# Tuning a minibinder against an E. coli DUF4376 protein

The target is a DUF4376 domain-containing protein from Escherichia coli: MWKKISNPQWADKDHTAVNCMVKFEHIEQAVPFTATASDTEAYGRDIYAACLRGEAGEIAEYVQPSISPEKARETQNRRDQRLA

The starting design is a 93-residue helical minibinder: SKEKEEKLLKKLIARQKKIIKDLAEEYKKKSGEEQEKIEKEIKQQMEVYIELVKDLAKLKKEPEKFIKEIEELNKLLLPVFFTSNEIKNQLLQ

This is the structural model for those sequences.
């Protein structure tokens, strides 16, 4: 179902989720994905396991996002305006 | 095939919407630093959701329908973005 995983990074300091880019077989672009061992979908659990096995290289350490709530809202508004 | 791509995109979108919805429920149960962490995670997951919806809208050539989906998700997340309550009240006047 998926072909390649890249740029794995821990999504939290407790190491419960991995953020990565996934190339799915039927989607032209790699998409961002958050993988956990408890994903309700089998492909999500498989992606998590593949990250843990090192198939996408070393998982980068958690980096706390520094984006402020006001900055994030502005980014969202700009995206909405572009879709209009 | 476009039919397989559409089916997978819809599946990823539904999954992403559930993730964001579950995080919003956790946000309501937390406070302080934990609430800020969940808010940042919600914003990251919203970016994923928006990209998936844009990809589906391009595939189906139905941009207006997917703009409505984004607007509905933003409304669902207004409690998470507490600082916008005052702006929301002004818009409702």
């Amino acid at each position: 179902m998926w072909k390649k995983i890249s740029n794995p990074q821990w999504a939290d300091k407790d190491h419960t989720a991995v953020n990565c880019m996934v190339k799915f077989e039927h989607i032209e672009q790699a998409v961002p994905f958050t993988a956990t061992a408890s994903d309700t979908e089998a492909y999500g659990r498989d992606i998590y396991a593949a990250c843990l096995r090192g198939e996408a290289g070393e998982i980068a350490e958690y980096v706390q996002p520094s984006i402020s709530p006001e900055k994030a809202r502005e980014t969202q508004n700009r995206r909405d305006q572009r879709l209009a | 095939s476009k039919e397989k791509e559409e089916k997978l995109l819809k599946k990823l979108i539904a999954r992403q919407k559930k993730i964001i919805k579950d995080l919003a429920e956790e946000y309501k149960k937390k406070s302080g630093e934990e609430q800020e962490k969940i808010e940042k995670e919600i914003k990251q997951q919203m970016e994923v959701y928006i990209e998936l919806v844009k990809d589906l809208a391009k595939l189906k050539k139905e941009p207006e329908k997917f703009i409505k989906e984004i607007e509905e998700l933003n409304k669902l997340l207004l409690p998470v973005f507490f600082t916008s309550n005052e702006i929301k009240n002004q818009l409702l006047q």

Its first helix lays L8, L9 and L12 on a patch formed by the target's M1, F24, I27 and Y43, with R15 reaching toward target D39. Its second helix rests on the target strand carrying V31, P32 and T34. All structures and outcomes here are computed, with no affinity measurements behind them.

Each variant changes the binder and is compared with the working design, the best one so far.

## 1. R15E

Binder R15 lies against target F33 and Y43, hydrogen-bonds to the T34 backbone and forms a salt bridge with D39. Is R15E worth synthesizing for tighter binding?

No, it is predicted to bind far worse, with no reliable placement on the target. Glutamate cannot donate that hydrogen bond and would probably repel target D39.

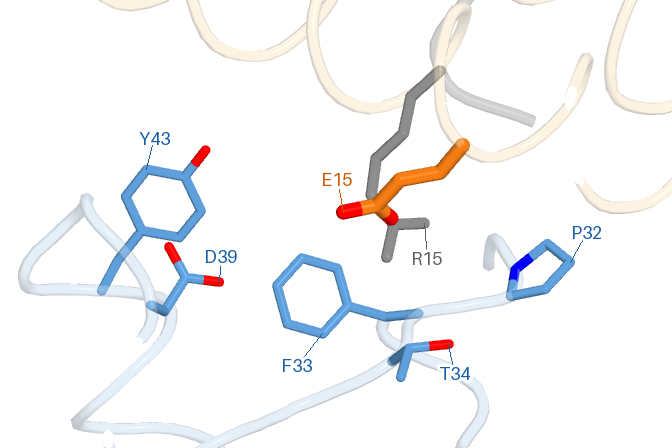
R15E near target F33, T34, D39 and Y43, with the old side chain gray, the new one orange and target residues blue. These views use one predicted model apiece and draw its polar contacts as dashes; the text counts only contacts that most of the models share.

## 2. L9W

Binder L9 touches only target I27. Does L9W outperform the working design?

Yes, it is predicted to bind better and becomes the working design. The binder shifts, and W9 spans target I27, Q29 and V31. The broad ring probably covers surface that leucine cannot reach.

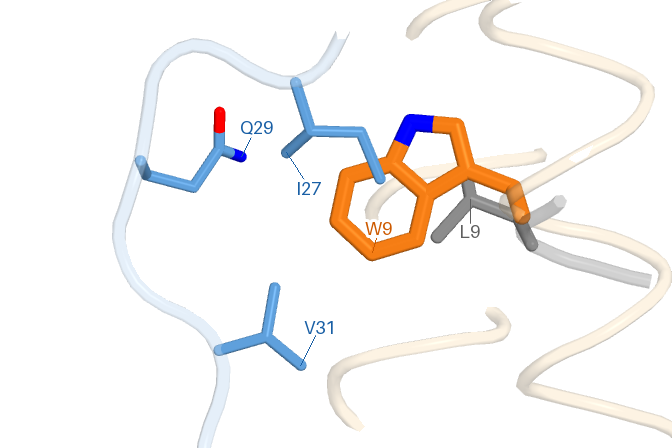
L9W beside target I27, Q29 and V31.

## 3. L8A/D55L

Binder L8 sits on target M1, F24 and I27, while D55 grazes Q29. How does L8A/D55L alter the interaction?

Predicted binding is about the same, so the working design stays. A8 keeps only target I27, and L55 skims Q29, A30 and V31. As the binder shifts, its L12 trades target Y43 for F33 and its L52 settles on V31 and P32, perhaps offsetting the lost packing.

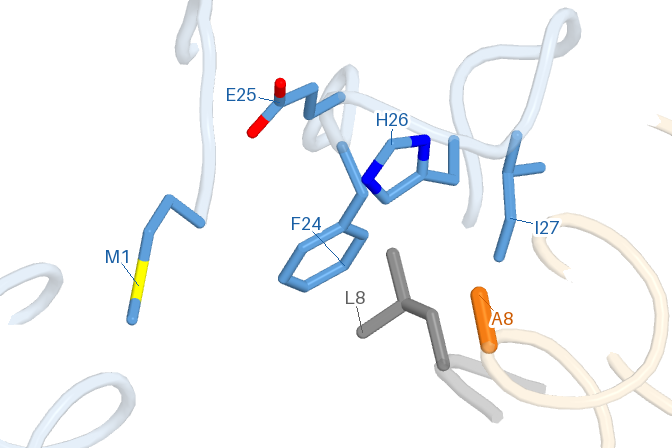
L8A near target M1, F24 and I27.

## 4. E5Y/R15K

Binder E5 rests on target H26 and I27. R15 keeps its original partners and now touches target E41 too. What does E5Y/R15K mean for binding?

Modelled binding is greatly reduced, with no dependable pose. Lysine preserves the charge but lacks arginine's flat, multi-donor head, which may be needed to engage target T34 and D39 together. E5Y could also be responsible.

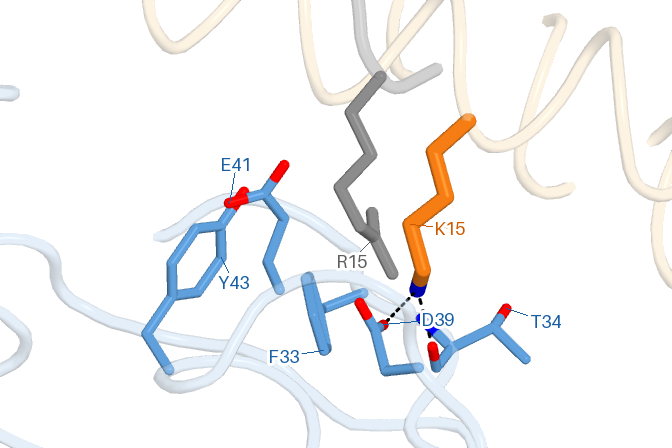
R15K near target F33, T34, D39, E41 and Y43.

## 5. L12D/Q44F/Q45L/E86S

Binder L12 nestles against target F24 and Y43, Q44 brushes P65, and Q45 hydrogen-bonds to T34. E86 has no lasting partner. Would this variant be worth making?

No, it is expected to bind far worse and finds no convincing position. Placing a charge against aromatic rings is a likely cost, as is removing the polar group at 45, but the effects cannot be separated.

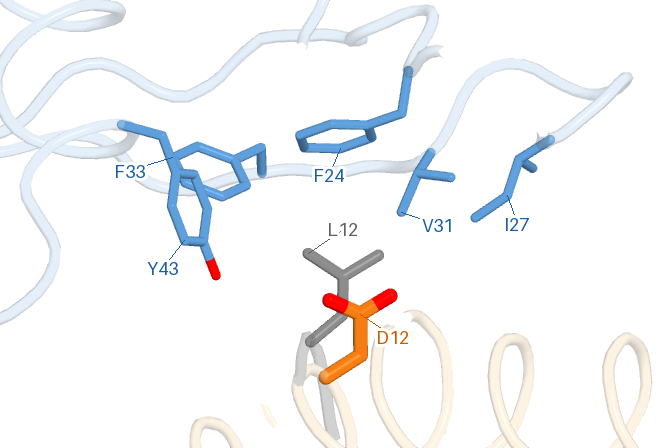
L12D overlaid on the earlier pose, near target F24, F33 and Y43.

## 6. E39G/K43I/Q45N/E86D

Binder K43 lies near the like charges of target K71 and R78, and Q45 bonds to T34. Binder E39 and E86 make no stable contact. Does this variant beat the working design?

No, it falls far behind in the prediction. The binder shifts and its D55 gains a hydrogen bond to target Q29, but the shorter N45 only grazes T34. That lost bond, or glycine loosening the second helix, may outweigh any relief of repulsion.

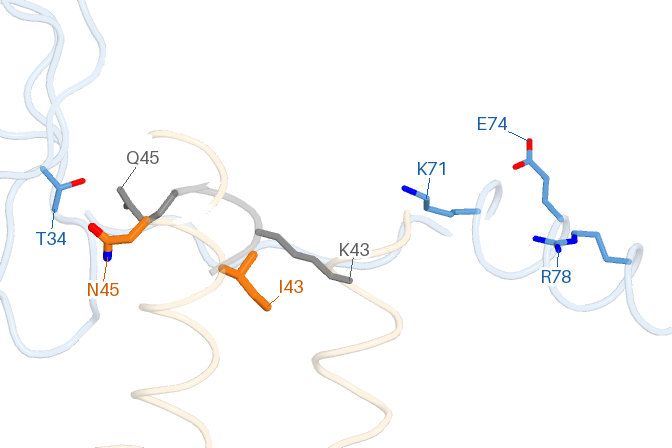
K43I and Q45N with target T34, K71 and R78.

## 7. R15Q

Binder R15 links target T34 and D39 while lying against F33, E41 and Y43. How does R15Q affect the interaction?

The predicted interaction is sharply diminished, leaving no trustworthy pose. Glutamine brings no repelling charge, which suggests that the arginine's own contacts are what matter.

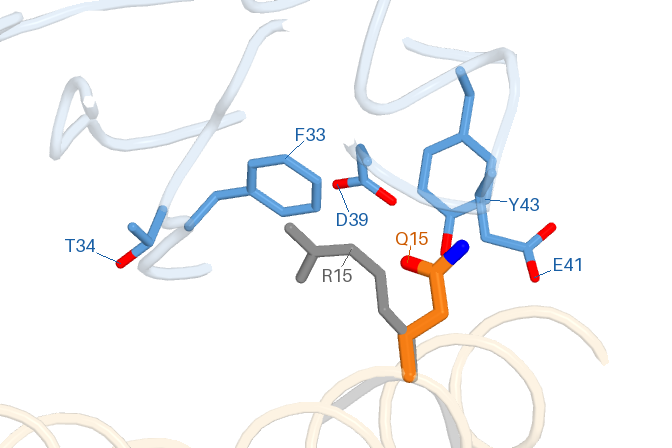
R15Q overlaid on the earlier pose, near target T34, D39 and Y43.

## 8. K37A/E39K/I67G/E71R

Binder K37 brushes target D14 and I67 brushes L83, while binder E39 and E71 have no regular partners. What is the consequence of this variant for binding?

Computed binding drops steeply, and no reliable complex emerges. Such faint contacts do not explain it. Glycine may destabilize the third helix, or the new positive charges may suit the target's arginine-rich helix poorly.

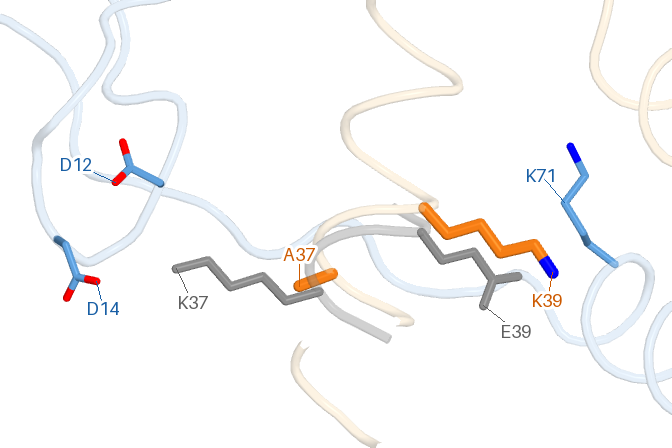
K37A and E39K with target D12, D14 and K71.

## 9. L8I/W9L/V48I/I67V

Binder L8 contacts target M1, F24 and I27, and W9 covers I27, Q29 and V31. Binder V48 sits on target P32, and I67 skims L83. Is this variant worth synthesizing?

Probably not, as predicted binding looks unchanged. In a shifted pose, I8 swaps target F24 for H26, L9 reaches only I27, and I48 stays on P32. Binder D55 gains a hydrogen bond to target Q29, which may help compensate for losing tryptophan.

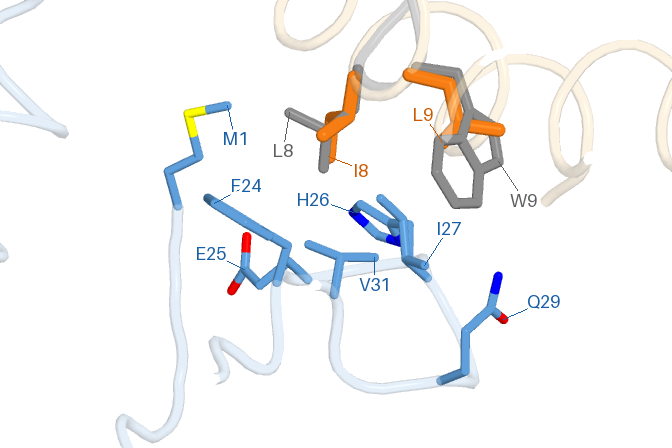
L8I and W9L near target F24, H26, I27 and V31.

## 10. D55S/P79G

Binder D55 lightly touches target Q29, and P79, in a binder loop, has no consistent contact. Does D55S/P79G outperform the working design?

Yes, it is predicted to bind better, and both changes carry forward. S55 still just grazes target Q29. The pose shifts, and the backbones of binder G79 and V80 hydrogen-bond to target R78. Binder L78 meets target R82, and binder E39 forms a salt bridge with target R79. Glycine plausibly frees the loop to fit this helix, though neither change is tested alone.

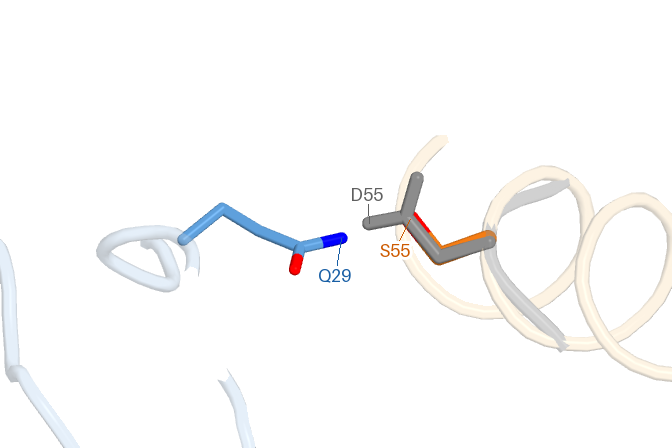
D55S beside target Q29, with the old binder overlaid on the new pose.

## 11. W9L/Y27W/Q35E/F81Y

Binder W9 spans target I27, Q29 and V31, and binder Y27 rests on target R79 and R82. Binder Q35 and F81 skim target R79 and R78, respectively. How does this variant alter the interaction?

The modelled interaction is much weaker. W27 keeps the same partners, E35 pairs with target R79, and the Y81 backbone bonds to target K71. However, L9 retains only target I27, and binder V80 loses its contacts. These losses may contribute, but variant 9 tolerates W9L, so it cannot simply take the blame.

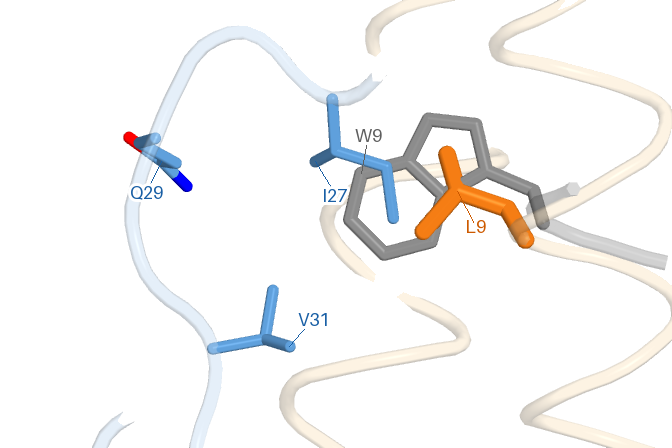
W9L beside target I27, Q29 and V31.

## 12. I42Q/V48I/V53L/I70V

Binder V48 lies on target P32, while I42, V53 and I70 have no sustained target contact. What does this variant do to binding?

Predicted binding is enhanced, and this becomes the working design. I48 remains on target P32, the other new residues stay off the interface, and the loop's backbone bonds to target R78 disappear. The contacts do not explain the gain, which might come from better packing within the binder.

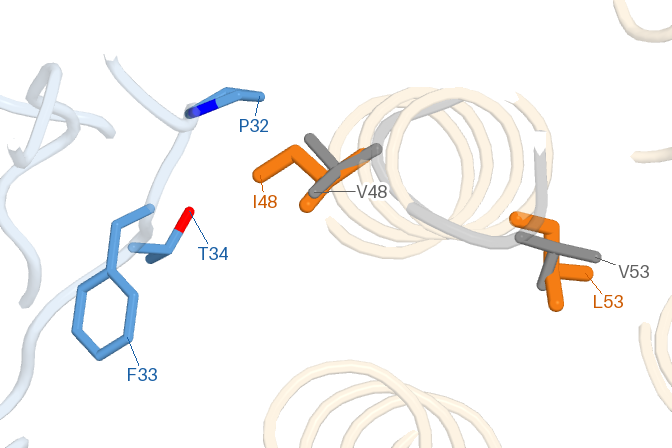
V48I and V53L with target P32, F33 and T34.

## 13. R15Q

In the updated working design, R15 still bonds to target T34 and D39 beside F33, E41 and Y43. Is R15Q worth making here?

No, it is again expected to bind far worse, without a credible pose. The intervening changes apparently cannot replace arginine's reach and charge.

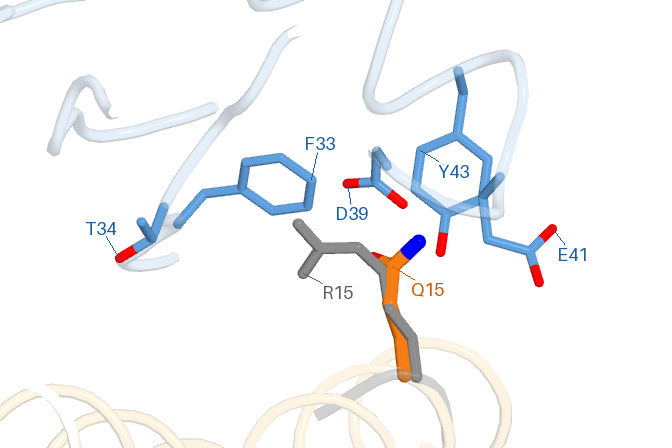
R15Q overlaid on the earlier pose, near target F33, T34 and D39.

## 14. W9R/Q35E/I48E/F81W

Binder W9 covers target I27, Q29 and V31, I48 sits on P32, and F81 lies against R78. Q35 has no steady partner. Does this variant bind better than the working design?

No, it is predicted to do far worse, with no dependable placement. Charges at 9 and 48 probably suit the largely nonpolar surface poorly, although the other changes may contribute.

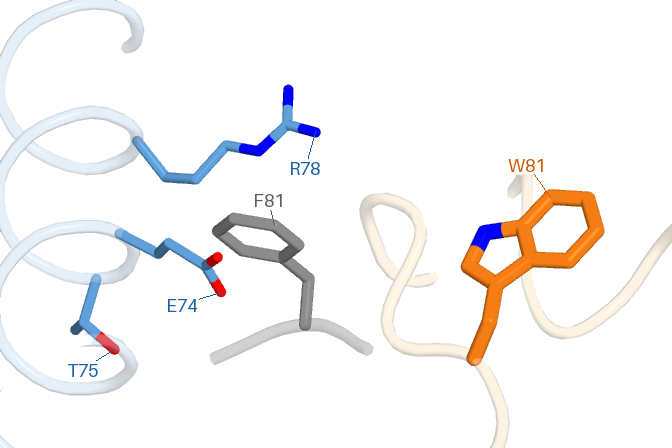
F81W overlaid on the earlier pose, near target E74, T75 and R78.

## 15. K4R/W9H/G79T/F81D

Binder K4 touches target H26, and W9 spans I27, Q29 and V31. In the binder loop, G79 grazes target T75 and F81 leans on R78. How does this variant change the interaction?

The computed interaction is greatly diminished. R4 keeps target H26, but H9 reaches only I27, and T79 and D81 merely brush the target helix. Losing aromatic coverage at both sites is a plausible cause.

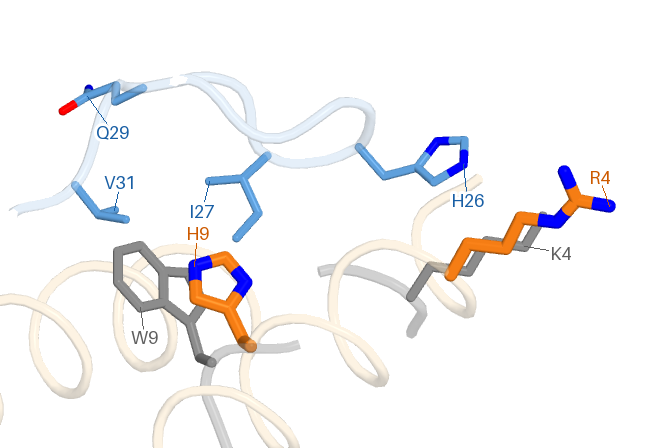
K4R and W9H near target H26, I27, Q29 and V31.

## 16. K11R/L12F/Q35R/F81H

Binder K11 touches target M1 and Y43, L12 contacts F24 and Y43, and F81 rests on R78. Q35 lacks a regular partner. What is this variant's effect on binding?

Predicted binding is essentially unaltered, so the working design stays. R11 forms a salt bridge with target E41, and F12 extends to M1, I27 and V31. Meanwhile H81 loses target R78 and binder L8 loses F24, so gains and losses may cancel.

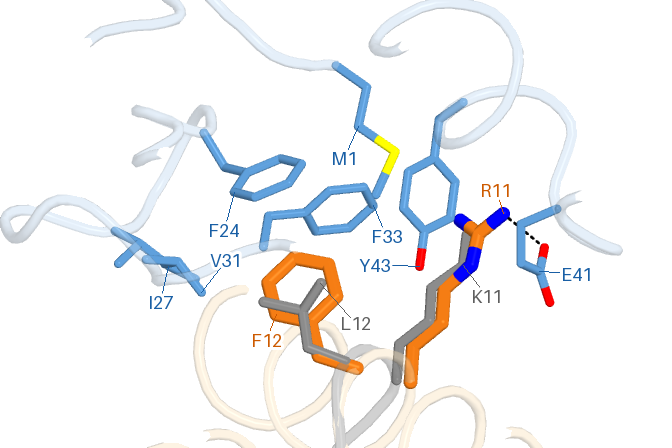
K11R and L12F near target F24, I27, E41 and Y43.

## The resulting design

The best design is variant 12, which carries L9W/I42Q/V48I/V53L/D55S/I70V/P79G. It has a confidently modelled interface and is predicted to bind far better than the start.

Its sequence is: SKEKEEKLWKKLIARQKKIIKDLAEEYKKKSGEEQEKIEKEQKQQMEIYIELLKSLAKLKKEPEKFIKEVEELNKLLLGVFFTSNEIKNQLLQ

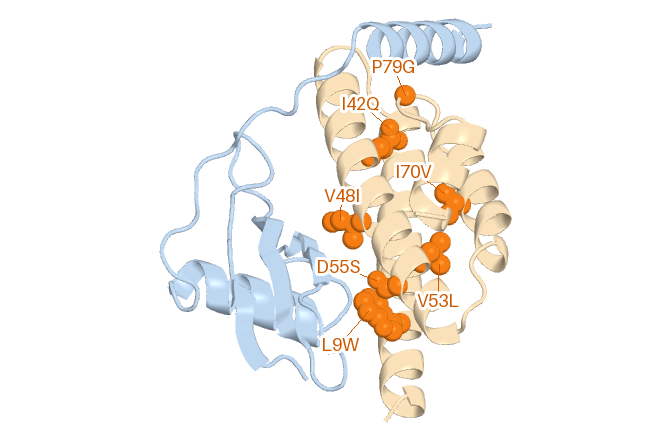
The final complex, with the target pale blue, the binder pale orange and side chains that differ from the start as orange spheres.

## What does this target want from a binder?

The predictions favor arginine at binder position 15, bridging the target's T34 backbone and D39. Every variant replacing it fares far worse. They also favor tryptophan at 9 across target I27, Q29 and V31, although leucine is tolerated in one combination.

Evidence from combined changes points to a nonpolar residue at 12 against target F24 and Y43, valine or isoleucine at 48 on P32, and glutamine at 45 to reach T34. Position 8 appears more forgiving. At the target's arginine-rich helix, the favored design offers glutamate at binder position 39, glycine at 79, and L78 and F81 for packing.

The predictions argue against charges at 9, 12 or 48 and, more tentatively, against glycine within the binder's helices. New salt bridges or hydrogen bonds do not by themselves ensure better predicted binding.